The target is a DUF3757 domain-containing protein from Vibrio, or possibly one domain of it: MKTMLFLFLVLFLSPYALSQKNKDYKNGEELNKLCESGSEYHENRIFDGLSSSEYINWTQVELINASSRYDYSSTMINHAGDEYISCDLIVDYKYNDKRISINSTYLVSLENDQIKSTETSTKKAVRDFIVRVIVN

The starting design is an 82-residue minibinder: QIEDADGLYYIYFDPDYDVYILVVPWENLLKLEYAARKNDDGDYELFIRIDGKLYKVVDEYDDEENDLYIYVVREADESELQ

The predicted pose of the binder on its target:
Amino acid sequence: MKTMLFLFLVLFLSPYALSQKNKDYKNGEELNKLCESGSEYHENRIFDGLSSSEYINWTQVELINASSRYDYSSTMINHAGDEYISCDLIVDYKYNDKRISINSTYLVSLENDQIKSTETSTKKAVRDFIVRVIVN
Amino acid sequence: QIEDADGLYYIYFDPDYDVYILVVPWENLLKLEYAARKNDDGDYELFIRIDGKLYKVVDEYDDEENDLYIYVVREADESELQ
């Protein structure tokens, strides 16, 4: 009986519950889902950059896997009263029988889920792909 | 101090840090001649070749307000790509 009571008390004093109350909006799981919902748009922008590059035979580029998560180390970005979160995308490609992984970031609006996929982040992803092709 | 390669970029020397500053308009970022190696720690080291001279990228950042990309580079020997 004392063991059961002790477990209930620990659950009521859980740091998880306190952490949830200290956030004014979406929790970490909700933020990850928001990032996941925007991933395909940014992935498509990267592929467009790869397919237009003179250094890449785009017919040999195959998407293996893509994974996006909220970047907890980033600060919220405020543009004209809109708050954005930063999403950290990892894309795995197959290129000429070799596996190439790149990282890229994009922003998602907390108010309307709008995706901000900048030219800079897209071009850096394509640049990193080229760099990994050169090395391998 | 400032070199212009047909409008692709501007490069100048910063004597305070003994480095060159390579200023690249975003539309030209993928037109640069890149080289790279994977070091013993598994990290990628990025180099840029300008007029046959090799430079190592030691820092980089984005100037979004001006549509520019900034590389901080130092001169490098070809042997560093080994």
């Amino acid at each position: 009986m004392k063991t059961m009571l002790f477990l209930f008390l620990v659950l009521f004093l859980s740091p998880y519950a306190l952490s949830q109350k200290n956030k004014d909006y979406k929790n970490g799981e909700e933020l990850n889902k928001l990032c996941e919902s925007g991933s395909e748009y940014h992935e498509n922008r990267i592929f467009d950059g790869l397919s237009s590059s003179e250094y890449i035979n785009w017919t040999q580029v195959e998407l293996i896997n893509a994974s996006s998560r909220y970047d907890y180390s980033s600060t919220m970005i405020n543009h004209a009263g809109d708050e954005y979160i930063s999403c950290d995308l990892i894309v795995d490609y197959k290129y000429n029988d070799k596996r190439i992984s790149i990282n890229s970031t994009y922003l998602v609006s907390l108010e309307n889920d709008q995706i901000k996929s900048t030219e800079t982040s897209t071009k850096k992803a394509v640049r990193d792909f080229i760099v990994r092709v050169i090395v391998n | 101090q400032i070199e212009d390669a047909d409008g692709l970029y501007y490069i100048y020397f910063d004597p305070d840090y003994d480095v060159y500053i390579l200023v690249v308009p975003w539309e030209n970022l993928l037109k640069l001649e890149y080289a790279a190696r994977k070091n013993d720690d598994g990290d990628y080291e990025l180099f840029i070749r300008i007029d046959g001279k090799l430079y190592k990228v030691v820092d980089e950042y984005d100037d979004e307000e001006n549509d520019l990309y900034i590389y901080v580079v130092r001169e490098a020997d070809e042997s560093e790509l080994q």

The site is a helical stretch near the target's C-terminus, where T120, V126, V131 and V135 lie among charged side chains. The binder meets it with its first helix and several strands, surrounding target R127 with L30, Y34, L46, E60 and Y71. All structures and binding changes here are computational predictions, unconfirmed by measurement. Each step mutates the current lead, the best design so far.

## Step 1: Y44->D and Y71->E

Both mutations lie in binder strands, where Y44 rests against target V131, R132 and V135, and Y71 hydrogen-bonds to target R127. Relative to the starting design, predicted binding deteriorates, and the pair is dropped. D44 and E71 form salt bridges with target R132 and R127, respectively, and nearby packing shifts. The charge pairs may not repay the loss of the aromatic rings, though the two effects cannot be separated.

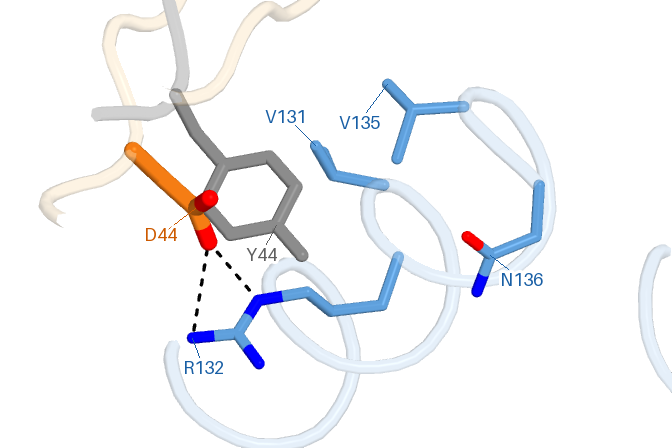
Y44->D with target V131, R132, V135 and N136, showing the old side chain in gray, the new in orange and target residues in blue. Dashes in these pictures mark polar contacts in a single prediction; the text follows the consensus of the predictions, so the two can differ.

## Step 2: Y44->M and Y71->Q

The same tyrosines become a flexible hydrophobic residue and a neutral amide. Bearing these mutations, the binder is predicted to bind far less strongly. It cannot be placed reliably on the target, so contacts do not explain the loss.

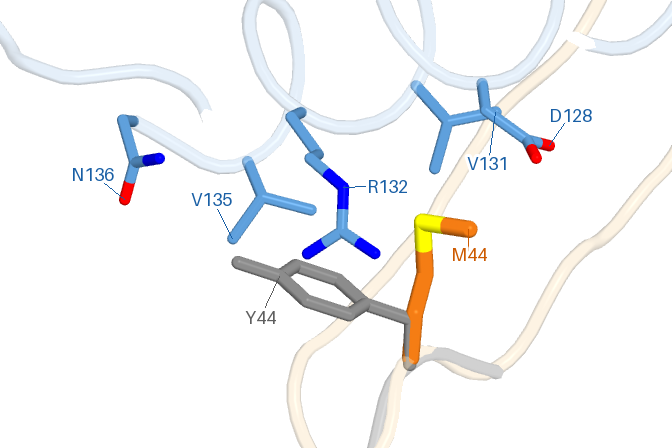
Y44->M overlaid on the lead's pose, with target D128, V131, R132, V135 and N136.

## Step 3: L30->R

L30, in the binder's first helix, lies against target V126 and R127. The variant behaves in the model as a severely compromised binder. No dependable pose emerges, but a positive charge plausibly fits poorly between a valine and another arginine.

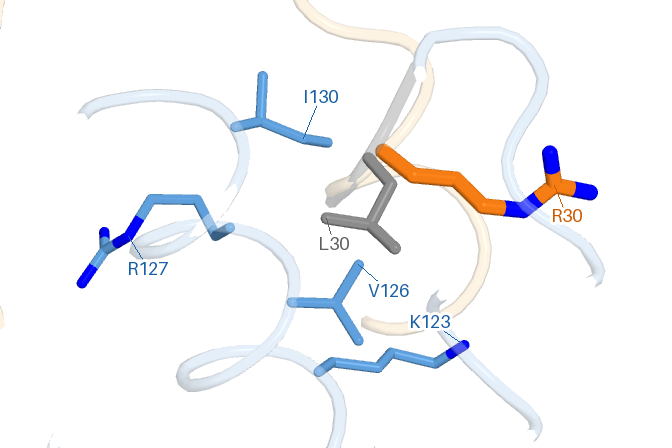
L30->R overlaid on the lead's pose, with target K123, V126, R127 and I130.

## Step 4: L29->R and L32->I

The binder's helical L29 contacts target K123, while loop residue L32 grazes target Y55. The sequence containing both mutations is expected to bind much more loosely. Its placement is uncertain. Repulsion between R29 and target K123 is possible, but I32 may also contribute.

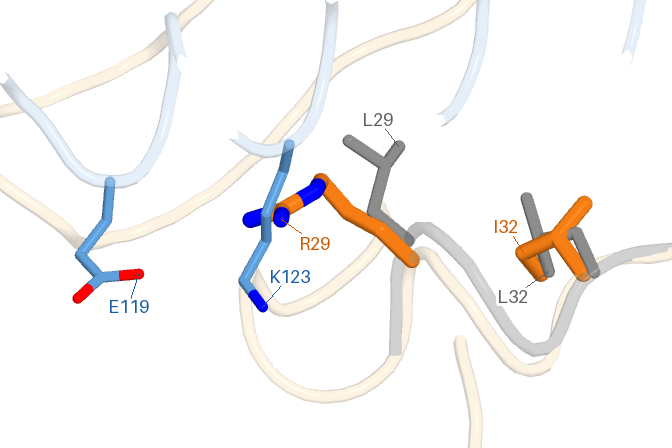
L29->R and L32->I overlaid on the lead's pose, with target E119 and K123.

## Step 5: Y69->H

Y69, in the binder's sixth strand, sits against target T120 and K124. Predicted binding strength for the variant seems level with the current lead, which stays. The smaller H69 only brushes target K124 and R127, while binder D62 gains a salt bridge to K124 that may offset the lost packing.

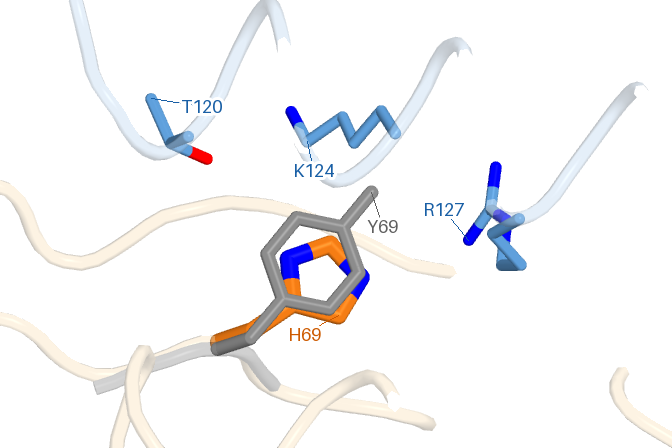
Y69->H with target T120, K124 and R127.

## Step 6: D51->N

D51 occupies a binder loop and has no persistent target contact. Computed affinity stays level, and the mutation is not kept. N51 also makes no lasting contact, suggesting that this charge matters little to the interface.

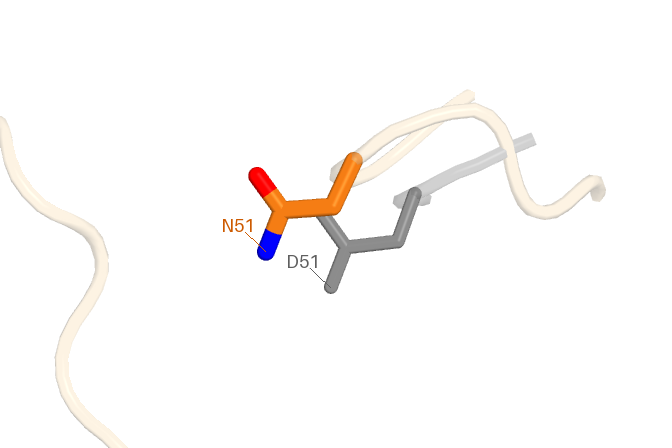
D51->N, with no target residue close enough to draw.

## Step 7: E60->I

E60, in the binder's fifth strand, forms a salt bridge with target R127. Relative to the current lead, predicted binding deteriorates sharply, and no reliable complex results. Isoleucine cannot pair with the arginine's charge, which probably needs a partner when so many side chains surround it.

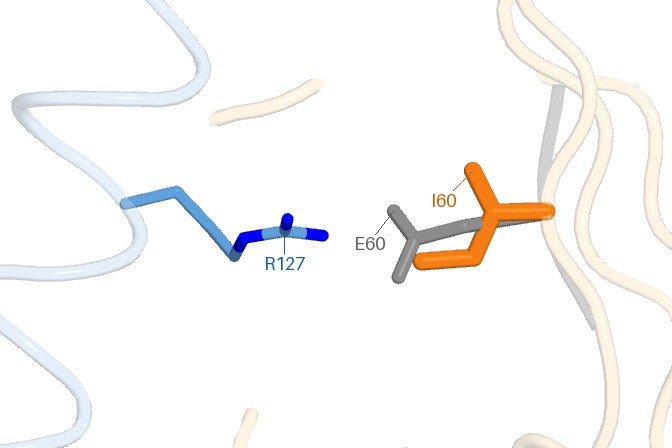
E60->I overlaid on the lead's pose, with target R127.

## Step 8: Y71->F

This mutation removes the hydroxyl of binder Y71, a hydrogen-bond partner of target R127. With phenylalanine here, the binder is predicted to bind far less strongly. The pose is uncertain, but because the ring is preserved, the result points to the hydroxyl as important.

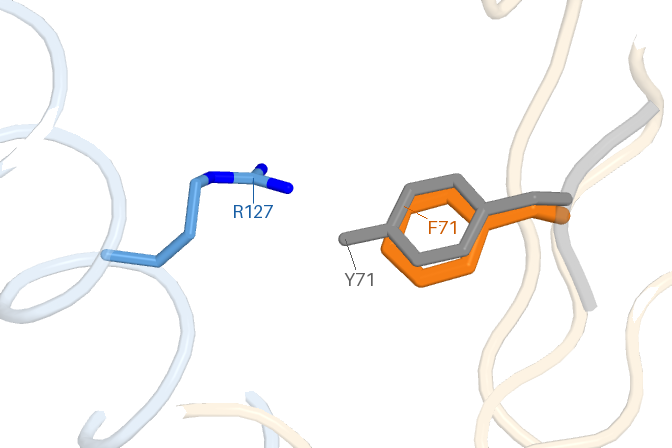
Y71->F with target R127.

## Step 9: R37->A and Y44->H

R37, in the binder's third strand, lightly touches target V135, and Y44 covers target V131, R132 and V135. The variant is modelled as a compromised binder, with no trustworthy placement. Histidine may cover the valines less well than tyrosine, although the loss of R37 could also matter.

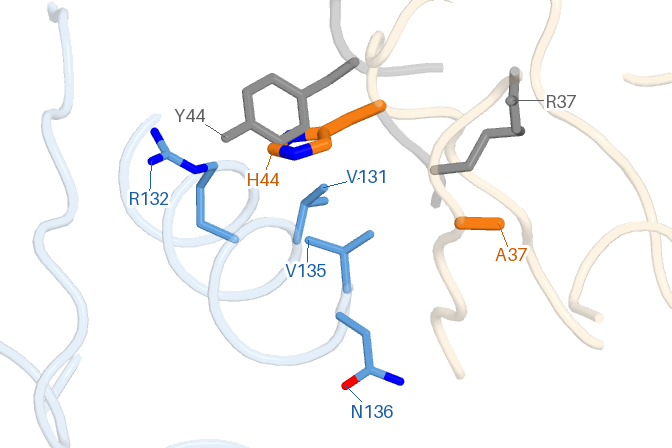
R37->A and Y44->H with target V131, R132, V135 and N136.

## Step 10: D62->N

D62, in the binder's fifth strand, touches and hydrogen-bonds to target T120. The sequence containing N62 is expected to bind with unchanged tightness and is not retained. The packing survives without the hydrogen bond, so that bond appears dispensable.

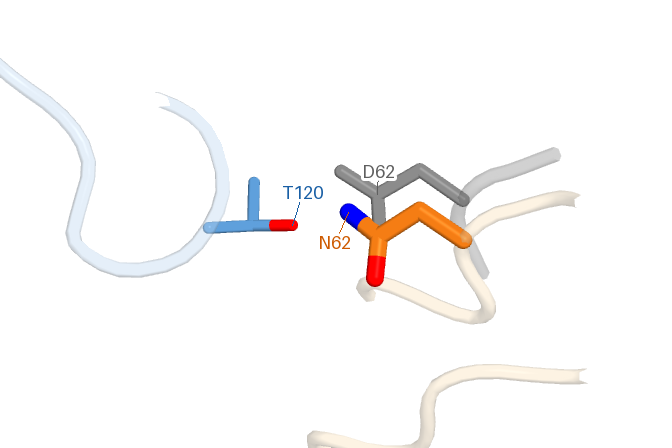
D62->N with target T120.

## Step 11: L68->N

L68 lies in the binder's sixth strand, without lasting target contact. Predicted binding strength for the variant seems higher, and it becomes the current lead. N68 makes no steady contact either, so the interface contacts leave the gain unexplained.

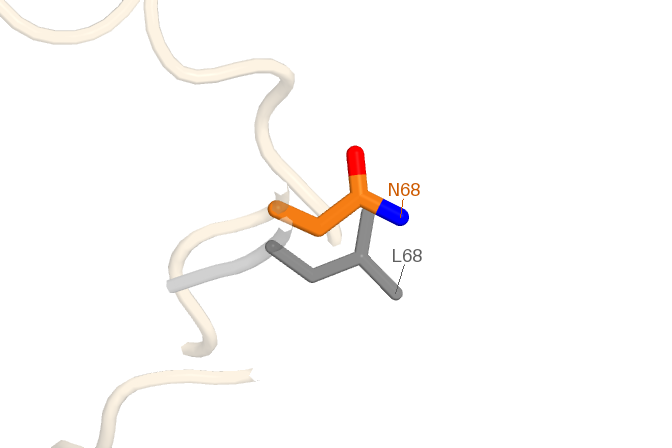
L68->N, with no target residue near enough to show.

## Step 12: L30->F

An aromatic ring replaces the binder leucine beside target V126 and R127. Computed affinity falls relative to the current lead. F30 reaches target Y55, R127, I130, V131 and I134, but binder Y34 loses target R127, and binder W26 trades target T120 for K123. The larger side chain apparently gains its contacts by disturbing the fit of its neighbours.

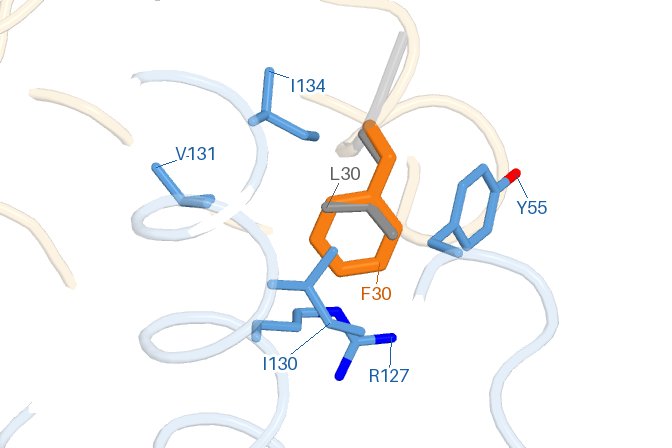
L30->F with target Y55, R127, I130, V131 and I134, the old binder overlaid on the new pose.

## Step 13: Y71->K

Lysine replaces the binder tyrosine that hydrogen-bonds to target R127. Predicted binding deteriorates greatly, and the binder has no well-defined position. Lysine cannot accept a hydrogen bond from arginine and probably repels it.

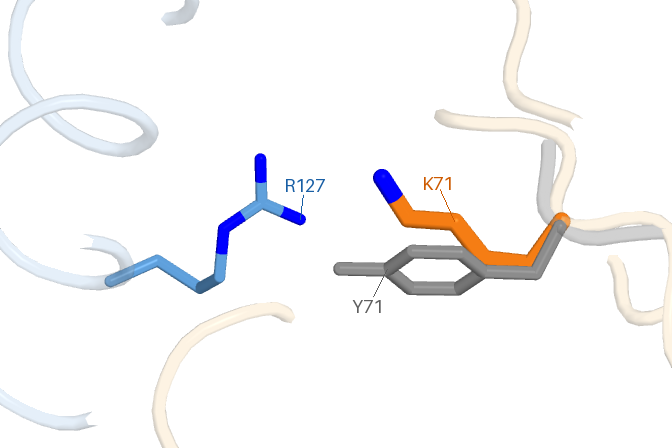
Y71->K overlaid on the lead's pose, with target R127.

## Step 14: K31->M and Y71->R

The binder's helical K31 has no stable target contact, whereas Y71 engages target R127. Bearing both mutations, the binder is expected to bind much less strongly. No reliable pose is found. The loss fits the other substitutions of Y71, though an effect of M31 cannot be excluded.

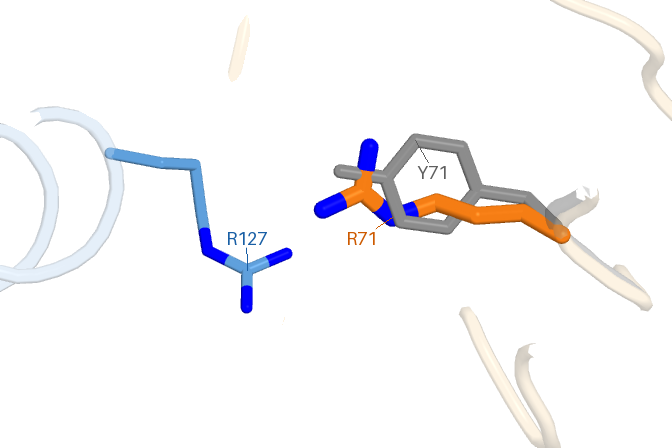
Y71->R overlaid on the lead's pose, with target R127.

## Step 15: E27->Y

E27 sits in the binder's first helix without consistently touching the target. The variant behaves in the model as an improved binder and becomes the current lead, retaining N68. Y27 only grazes target K123, but binder W26 and L30 now lie against that lysine, and binder A36 meets target V131. Target T120 loses its contact with W26 and its hydrogen bond to D62. The gain may come from a resettling of the interface more than from the tyrosine's own contact.

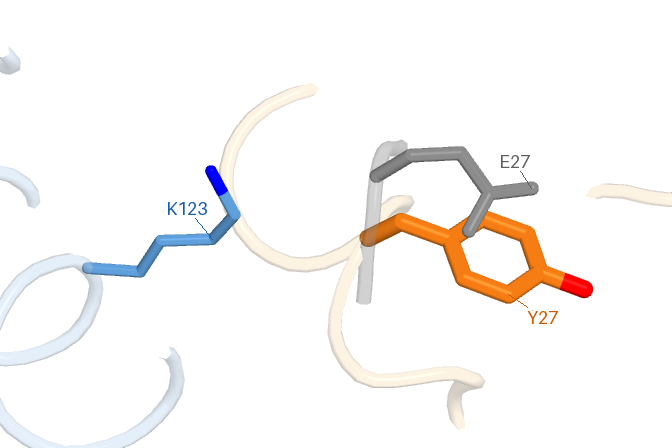
E27->Y with target K123.

## Step 16: L29->M and A36->G

The binder's helical L29 contacts target K123, and A36, in its third strand, contacts target V131. The sequence containing both mutations is predicted to bind more tightly, and both are carried forward. M29 spans target T120, K123 and K124, while G36 only skims V131 and V135. Binder D62 regains its hydrogen bond to target T120, and binder E64 forms a salt bridge with target K116. Flexible methionine may suit the lysines' hydrocarbon stems, and glycine may let the strand settle differently, but neither can be credited alone.

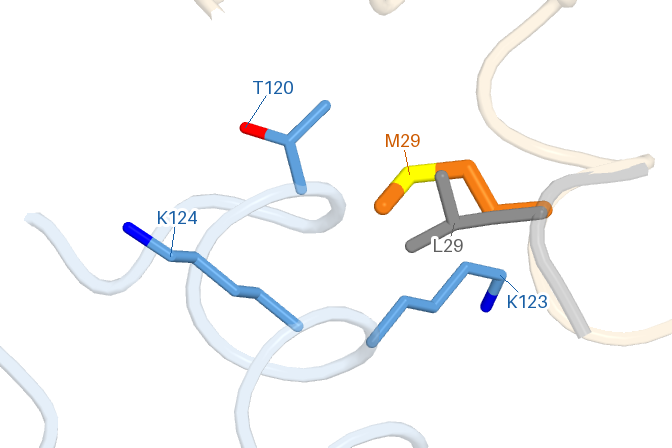
L29->M with target T120, K123 and K124.

## Step 17: K38->R

K38, in the binder's third strand, makes glancing contact with target V135. Modelled binding strength seems level with the current lead, which stays. R38 keeps both the charge and the marginal contact, which probably explains the tolerance.

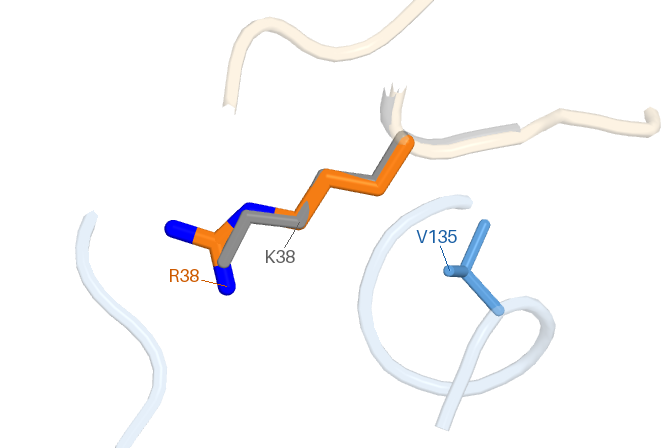
K38->R with target V135.

## Step 18: D62->N

This mutation recurs in the newer lead, where binder D62 again touches and hydrogen-bonds to target T120. Computed affinity stays level, and D62 is retained. N62 preserves both interactions, while binder E64 loses its salt bridge to target K116, suggesting that this bridge adds little.

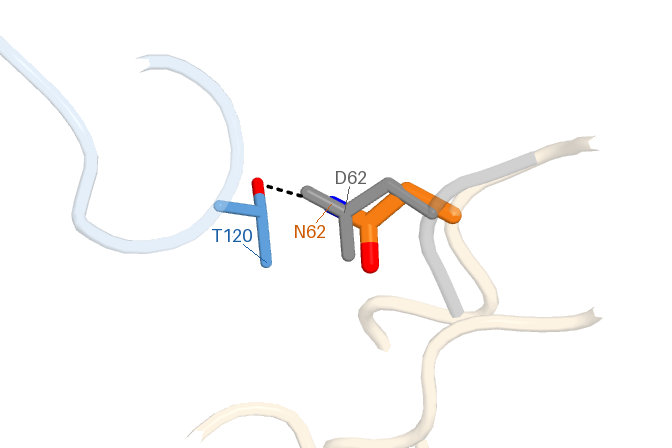
D62->N in the newer lead, with target T120.

## The resulting design

The best design is the lead from step 16, which carries E27->Y, L29->M, A36->G and L68->N. It is predicted to bind far better than the start, and its interface is modelled with confidence.

Its sequence is: QIEDADGLYYIYFDPDYDVYILVVPWYNMLKLEYAGRKNDDGDYELFIRIDGKLYKVVDEYDDEENDNYIYVVREADESELQ

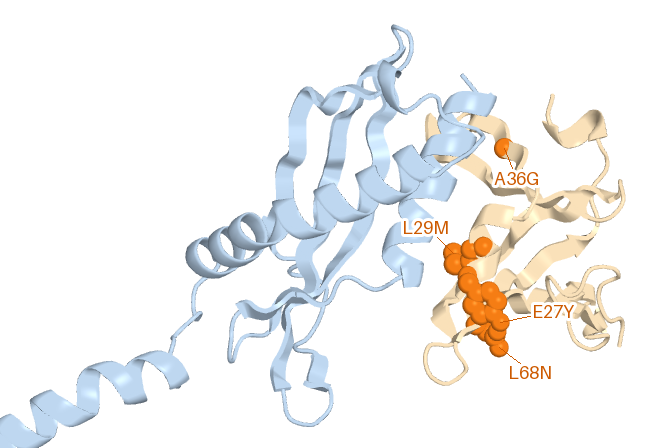
The final complex, with the target in pale blue, the binder in pale orange and side chains that differ from the start as orange spheres.

## What the target wants from a binder

The predictions favor a closely fitted setting for target R127: a carboxylate at binder position 60, a tyrosine with its hydroxyl at 71, and packing from L30, Y34 and L46. Every variant that replaces E60 or Y71 fares worse, including one that offers R127 another salt bridge.

Along the target helix from E119 to R127, they favor hydrophobic binder side chains, namely W26, M29 and L30, with leucine preferred to bulkier phenylalanine at 30. Tyrosine is the best-supported choice at binder position 44, where it finally contacts target R132 and V135 and hydrogen-bonds to N136, although it is never mutated alone. Binder positions 38, 51, 62 and 69 tolerate the substitutions tried. Y27 and N68 help despite little or no direct contact, and M29 and G36 are supported only as a pair.

The predictions argue against new positive charge at binder positions 30 and 71, and possibly 29, all of which face basic target residues. They also argue against trading the fit around target R127 for extra contacts elsewhere.